Biochemist: The target is an AMIN-like domain-containing (lipo)protein from Corynebacterium, and the binder is a nanobody.

Target sequence: MIPIGMIVGNYDDYDQVTINFAGTNTPEWTAEYIDNPTQQGSGRPIKYDGDHALNLYIKNVAMPFEVGRDDPNLSPVPGIGSAVSEVRSGGTFEGQAQFVIGLKDSKHPYKVHTEQNPTRLIIDVQH

Starting nanobody: QVQLVESGGGLVQPGRSLRLSCAASGYLIAYYNMAWYRQAPGKQRELVASITPGGGTNYADSVKGRFTISRDNGKNTVYLQMNSLKPEDTAVYYCNVLPSPYWGQGTQVTVSS

Predicted structure:
Amino acid sequence: MIPIGMIVGNYDDYDQVTINFAGTNTPEWTAEYIDNPTQQGSGRPIKYDGDHALNLYIKNVAMPFEVGRDDPNLSPVPGIGSAVSEVRSGGTFEGQAQFVIGLKDSKHPYKVHTEQNPTRLIIDVQH
Amino acid sequence: QVQLVESGGGLVQPGRSLRLSCAASGYLIAYYNMAWYRQAPGKQRELVASITPGGGTNYADSVKGRFTISRDNGKNTVYLQMNSLKPEDTAVYYCNVLPSPYWGQGTQVTVSS
């Protein structure tokens, strides 16, 4: 599977980040707060908009060329709610995609889950 | 709340025009690919038109030259201008944030003589 989109939505009690995938695999993920995120492999800093960064790592990700797709060109998207300032791609390295979720003010509580049809990873970041 | 609300559908005679609107809330459409889909009874939902953040457009062959997708980022709204309507254009029309799985109620377009 490959990531094909990022959406940030504002809800009453949380901001929701959705990562959309092409493919039918179930995402295996890890998430942690790391305020100075770095690109996998290169170790170069990842700049983000926000006061804190939630780092999301997703396994079983193919490179676009491995599945006959063009680069999805995942440009950063801003949030308009009180918790998420932006979401950006950190790229894919050795089958693992990285996303950086910039947060406003504090390290908000969050929940992560997956859904199918289509495959997506959903992060609810509490206000 | 994240929401897309389609409007502007109706019953019209062949050859007439309709303009559909899709009002978005909860996110800024300026940053996303937006699209119109349609679904006729007993058929799969099909892509009709799409528009990128940069203004690039794409159309299904069946509507090319007759339909125009546009958006107004200040109103957070996407439009579909449908000219020269034909009976085969009869469907429920949905707008969507590509590649979102979230669908609204849609707006019915019926073209009949």

How does the starting design sit?

Structural biologist: All the structures and binding changes here are computed predictions, unconfirmed by measurement. Numbering runs sequentially along each chain, with no antibody scheme.

In the binder's CDR1, Tyr32 lies against target Ile7 and Val77 and hydrogen-bonds to the backbone of target Val8. Binder Gly26 makes a backbone-to-backbone hydrogen bond with target Asn10, while binder Leu28 and Tyr31 meet target Ile80 and Pro78, respectively.

In CDR3, Val97 rests on target Ile7, Pro99 on target Ile4 and Asn20, and Pro101 on target Pro118 and Arg120. Binder Tyr102 hydrogen-bonds to target Gln16. From the framework, Gln1 and Val2 both contact target Tyr11, with Gln1 also bonding to target Asp12 and Val2 touching target Gly9.

Biochemist: Estimate whether p.Tyr32Trp in the binder improves, impairs or maintains binding.

Structural biologist: It likely impairs it severely, according to the prediction. Tyrosine fits against target Ile7 and Val77 while bonding to Val8, but the tryptophan mutant cannot be placed reliably. Its larger ring may be unable to reproduce that arrangement. The starting design remains the current lead.

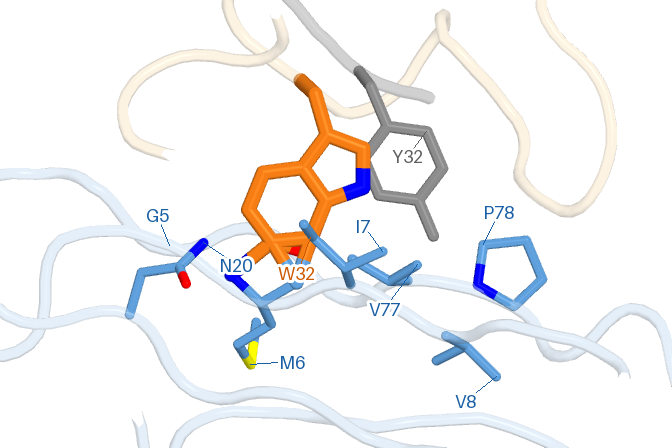
Binder p.Tyr32Trp near target Ile7, Val8 and Val77, with the old side chain gray, the new one orange and target residues blue. Each close-up shows one of several predicted models, with close polar atoms joined by dashes; the text goes by what most predictions agree on, which may be fewer bonds.

Biochemist: So if I introduce p.Tyr32Phe, does binding go down?

Structural biologist: Yes, predicted binding drops sharply, so Tyr32 stays. Again no dependable pose emerges. Phenylalanine keeps the ring and lacks only the hydroxyl, which suggests that the hydrogen bond to the target's Val8 backbone helps anchor the loop.

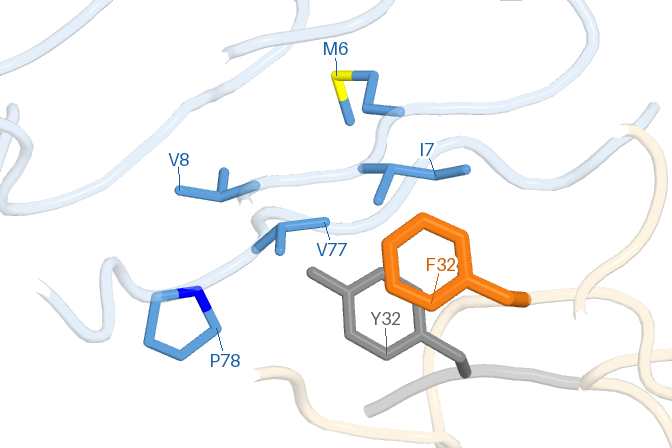
Binder p.Tyr32Phe beside target Ile7, Val8 and Val77.

Biochemist: Is the mutant with p.Pro99Leu and p.Tyr102Asp an improvement over the current lead?

Structural biologist: Yes, a predicted improvement, and both substitutions carry forward. Leu99 keeps proline's contact with target Ile4, though not Asn20. Asp102 gives up the bond to target Gln16 and finds no lasting partner, while binder Val2 gains a backbone hydrogen bond with target Asn10. Leucine may let CDR3 settle more freely, but neither substitution can be credited alone.

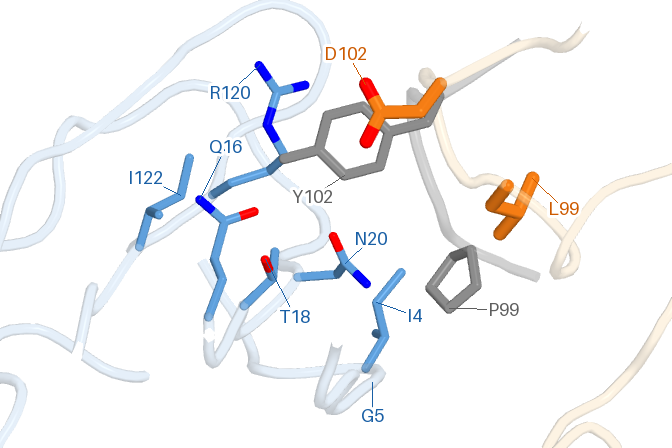
Binder p.Pro99Leu and p.Tyr102Asp with target Ile4, Gln16 and Asn20.

Biochemist: How would you characterise the impact of p.Val97Asn with p.Pro101Ser on the bound state?

Structural biologist: The modelled bound state is stabilised, and this becomes the current lead. Asn97 only grazes target Ile7, where valine sits snugly, and Ser101 trades proline's packing against target Pro118 and Arg120 for a hydrogen bond to that arginine. Binder Leu99 now also reaches target Gly5 and Ile7. That broader nonpolar contact may explain the gain, whichever substitution permits it.

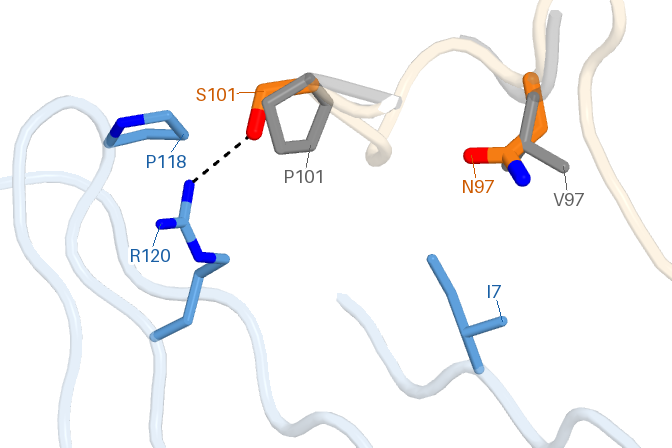
Binder p.Val97Asn and p.Pro101Ser with target Ile7, Pro118 and Arg120.

Biochemist: What is your estimate for p.Leu28Trp together with p.Leu99Met?

Structural biologist: They are expected to impair binding greatly, and neither is kept. Trp28 meets target Ile80 just as leucine does. In the current lead, Leu99 spans target Ile4, Gly5, Ile7 and Asn20, whereas Met99 misses Ile4. That loss could matter, although this pair cannot separate it from the added bulk at 28.

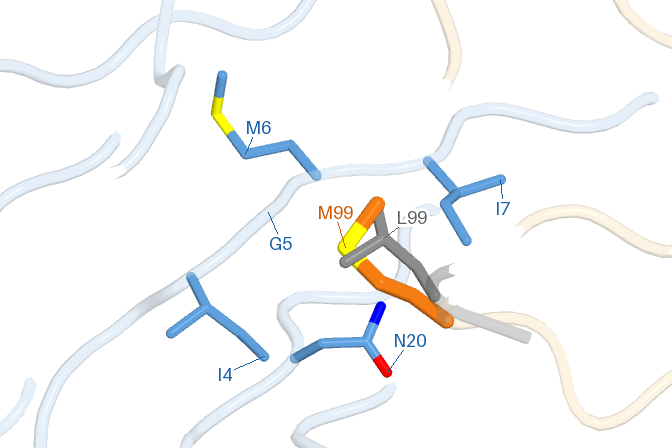
Binder p.Leu99Met among target Ile4, Gly5, Ile7 and Asn20.

Biochemist: If I introduce p.Gly26Asp, does binding go down?

Structural biologist: Yes, it falls steeply in the prediction, so the current lead stands. The backbone bond to target Asn10 survives, but the nanobody shifts, and its Val2 loses target Gly9, Asn10 and Tyr11. A carboxylate may be unwelcome near this acidic stretch of the target, though the contacts alone don't establish that.

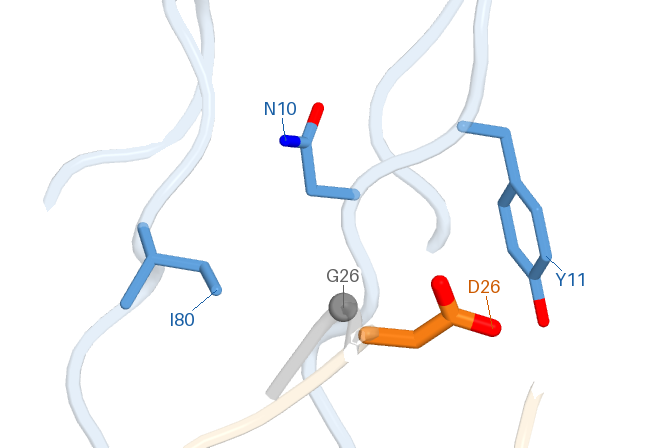
Binder p.Gly26Asp near target Asn10, Tyr11 and Ile80.

Biochemist: Is p.Gly26Leu with p.Tyr31Val an improvement over the current lead?

Structural biologist: No, it's a large predicted step backward and is set aside. Leu26 keeps the bond to target Asn10 and adds contact with Tyr11. Val31 retains target Pro78 and adds Val77. Binder Gln1 and Gln3 gain hydrogen bonds to target Asp12 and Tyr11, respectively, while binder Val2 loses its contacts. These mixed changes don't readily explain such a fall.

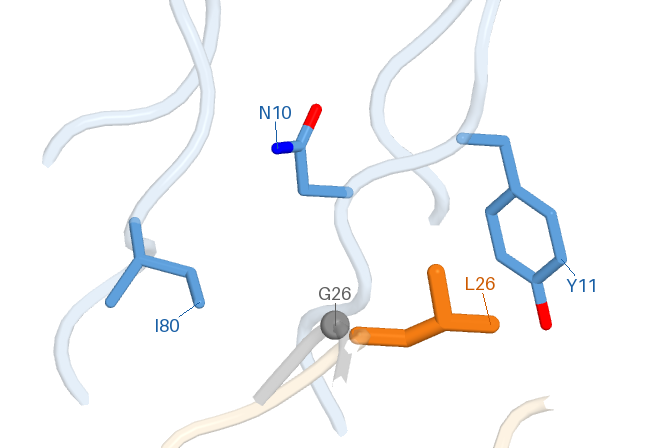
Binder p.Gly26Leu near target Asn10, Tyr11 and Ile80.

Biochemist: How do p.Tyr32Ser and p.Leu99Tyr together affect the bound state?

Structural biologist: It is strongly destabilised in the model, and both are dropped. Ser32 merely brushes target Ile7, losing Val77 and the Val8 bond. Tyr99 holds target Ile4 and Asn20 but loses Gly5 and Ile7. Binder Tyr27 and Asn97 move onto target Ile7, and binder Tyr31 onto target Val77, apparently without making up the difference.

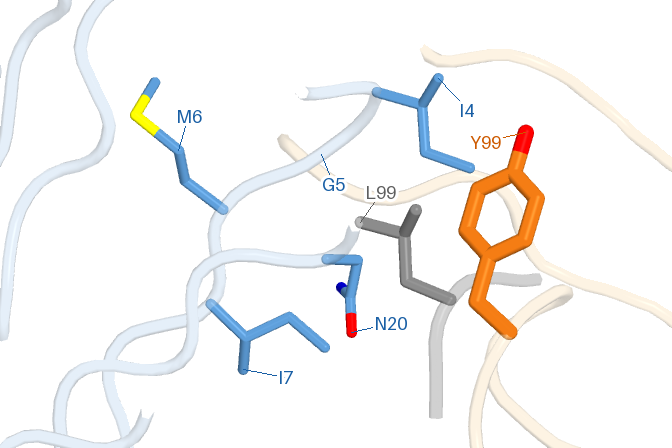
Binder p.Leu99Tyr among target Ile4, Gly5, Ile7 and Asn20.

Biochemist: Estimate whether p.Gly26Leu alone improves, impairs or maintains binding.

Structural biologist: It is predicted to maintain it, leaving the current lead unchanged. Leu26 keeps the bond to target Asn10 and gains Tyr11, perhaps offsetting binder Val2's lost contacts with target Gly9, Asn10 and Tyr11. This implicates p.Tyr31Val in the earlier pair, at least alongside Leu26. An aromatic ring may cover target Pro78 better than valine can.

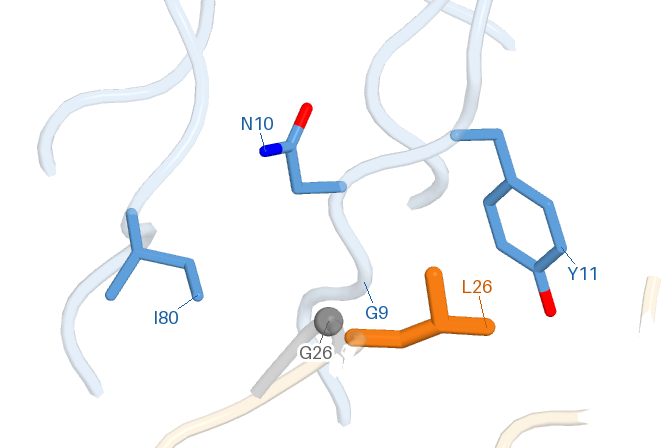
Binder p.Gly26Leu with target Gly9, Asn10 and Tyr11.

Biochemist: And if I introduce p.Gly26Ala, does binding go down?

Structural biologist: No, predicted binding goes up, and Ala26 joins the current lead. It preserves the bond to target Asn10, and both it and binder Gln3 settle against target Tyr11. Binder Val2 loses the same contacts as with aspartate or leucine, so that loss doesn't decide the outcome. A methyl group plausibly restrains the flexible backbone without much bulk or any charge.

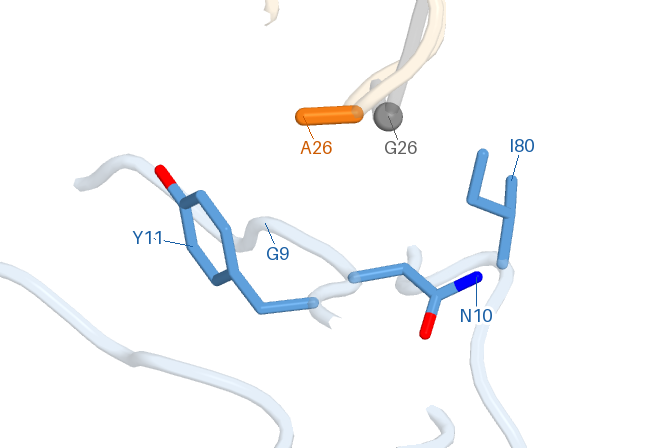
Binder p.Gly26Ala with target Gly9, Asn10 and Tyr11.

Biochemist: Does the mutant with p.Tyr31Val and p.Leu99Pro improve on the current lead?

Structural biologist: No, it's a major step backward in the prediction, and neither stays. The pair removes the ring on target Pro78 and the leucine spanning target Ile4, Gly5, Ile7 and Asn20. The resulting placement is too uncertain to describe new contacts or divide the blame.

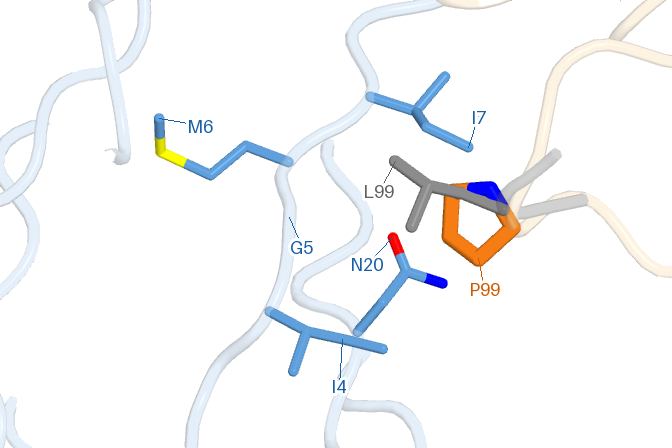
Binder p.Leu99Pro, overlaid on the earlier design's pose, near target Ile4, Ile7 and Asn20.

Biochemist: How would you characterise the impact of p.Ser101Pro on the bound state?

Structural biologist: The computed bound state is stabilised, so proline returns to the current lead. By this stage Ser101 only skims target Pro118 and Arg120, whereas proline nestles against both. Its ring probably supplies nonpolar surface and stiffens the loop. This also hints that serine is not the source of the earlier gain alongside Asn97, though the background differs.

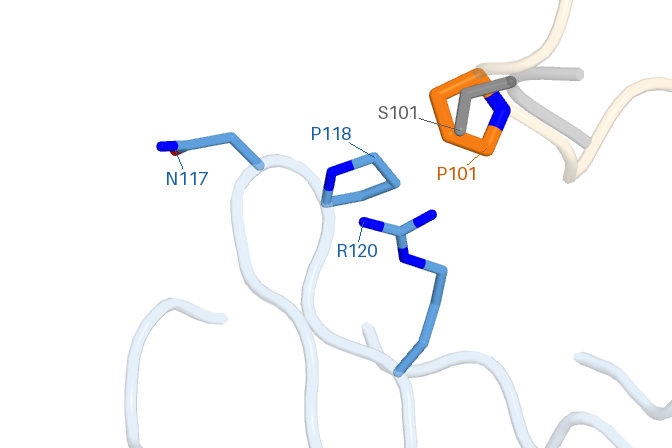
Binder p.Ser101Pro beside target Asn117, Pro118 and Arg120.

Biochemist: Would p.Tyr27Asn with p.Tyr32Phe improve, impair or maintain binding?

Structural biologist: They are predicted to impair it badly and are discarded. Binder Tyr27 has only glancing contact with target Ile7, Val8 and Ile80, while binder Tyr32 supplies the bond to that valine. The mutant has no trustworthy pose. Losing the hydroxyl at 32 could suffice, given the earlier single substitution, so Asn27's effect is unresolved.

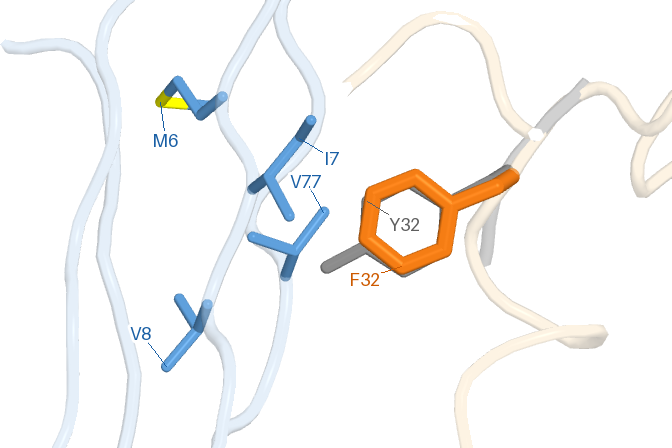
Binder p.Tyr32Phe, overlaid on the earlier design's pose, near target Ile7, Val8 and Val77.

Biochemist: If I introduce p.Ala26Phe and p.Tyr31Glu, does binding go down?

Structural biologist: Yes, computed binding drops heavily, and the current lead stays. The model cannot settle on a placement, so the fate of the contacts with target Asn10 and Pro78 is unknown. Phenylalanine might crowd position 26, or charged glutamate might be a poor partner for the target's proline.

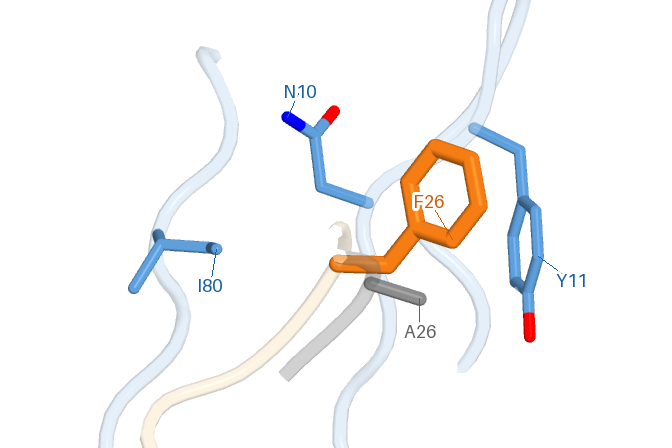
Binder p.Ala26Phe, overlaid on the earlier design's pose, near target Asn10, Tyr11 and Ile80.

Biochemist: Is p.Leu99Met alone an improvement over the current lead?

Structural biologist: No, it's predicted to be far worse, so Leu99 remains. Methionine keeps target Gly5, Ile7 and Asn20 but again misses Ile4. Both side chains are hydrophobic, so I infer that shape matters: branched leucine covers this patch in a way that linear, flexible methionine doesn't.

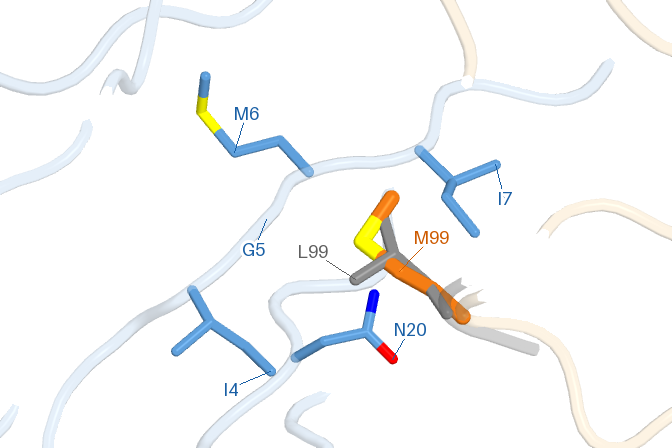
Binder p.Leu99Met with target Ile4, Gly5, Ile7 and Asn20.

Biochemist: What do p.Tyr27Asp and p.Tyr32Trp do to the bound state?

Structural biologist: The modelled bound state is greatly destabilised, and neither is adopted. No credible pose shows what replaces binder Tyr27's light contacts or Tyr32's hold on target Ile7, Val8 and Val77. Trp32 fares similarly alone, so this says little about Asp27.

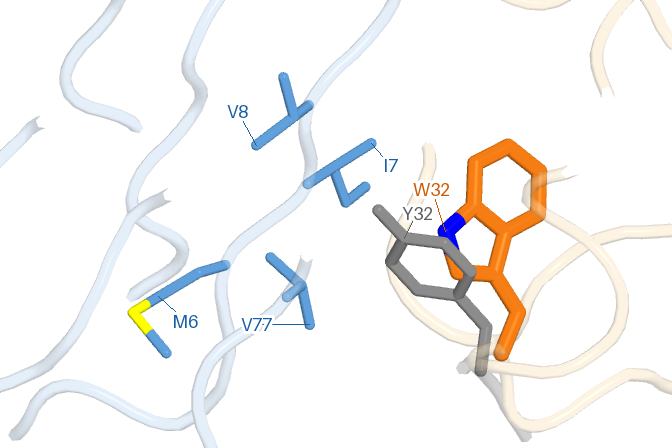
Binder p.Tyr32Trp, overlaid on the earlier design's pose, near target Ile7, Val8 and Val77.

Biochemist: Which design comes out best overall?

Structural biologist: The one carrying p.Gly26Ala, p.Val97Asn, p.Pro99Leu and p.Tyr102Asp. Its predicted binding is far better than the starting design's, with moderate confidence in the modelled interface.

Final nanobody: QVQLVESGGGLVQPGRSLRLSCAASAYLIAYYNMAWYRQAPGKQRELVASITPGGGTNYADSVKGRFTISRDNGKNTVYLQMNSLKPEDTAVYYCNNLLSPDWGQGTQVTVSS

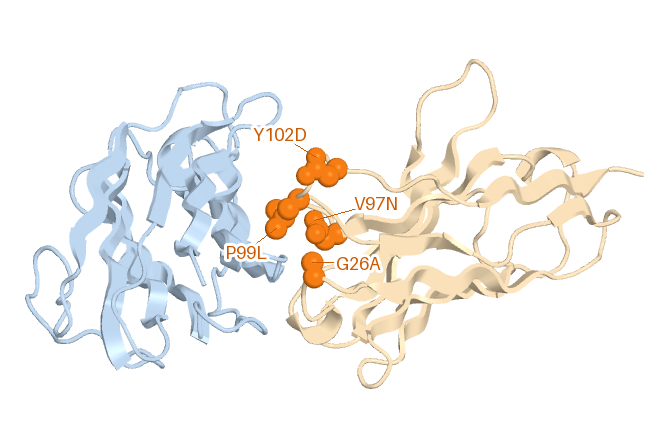
The whole final complex, with the target pale blue, the binder pale orange and side chains that differ from the start as orange spheres.

Biochemist: So what does this target want from a binder?

Structural biologist: The predictions favor close nonpolar packing around target Ile4 and Ile7, supported by hydrogen bonds to the target backbone at Val8 and Asn10. On the binder, that means tyrosine at 32, with both ring and hydroxyl, and branched leucine at 99. They also favor small, neutral alanine at 26, proline at 101 against target Pro118 and Arg120, and probably tyrosine at 31 over target Pro78. Binder Leu28 covers target Ile80, but its individual value is unresolved, as is that of binder Asn97 and Asp102.

They argue against replacing Tyr32, even with another aromatic, against methionine at 99 and against aspartate at 26. Evidence against tyrosine at 99, phenylalanine at 26, and valine or glutamate at 31 is less direct, because it comes from paired substitutions.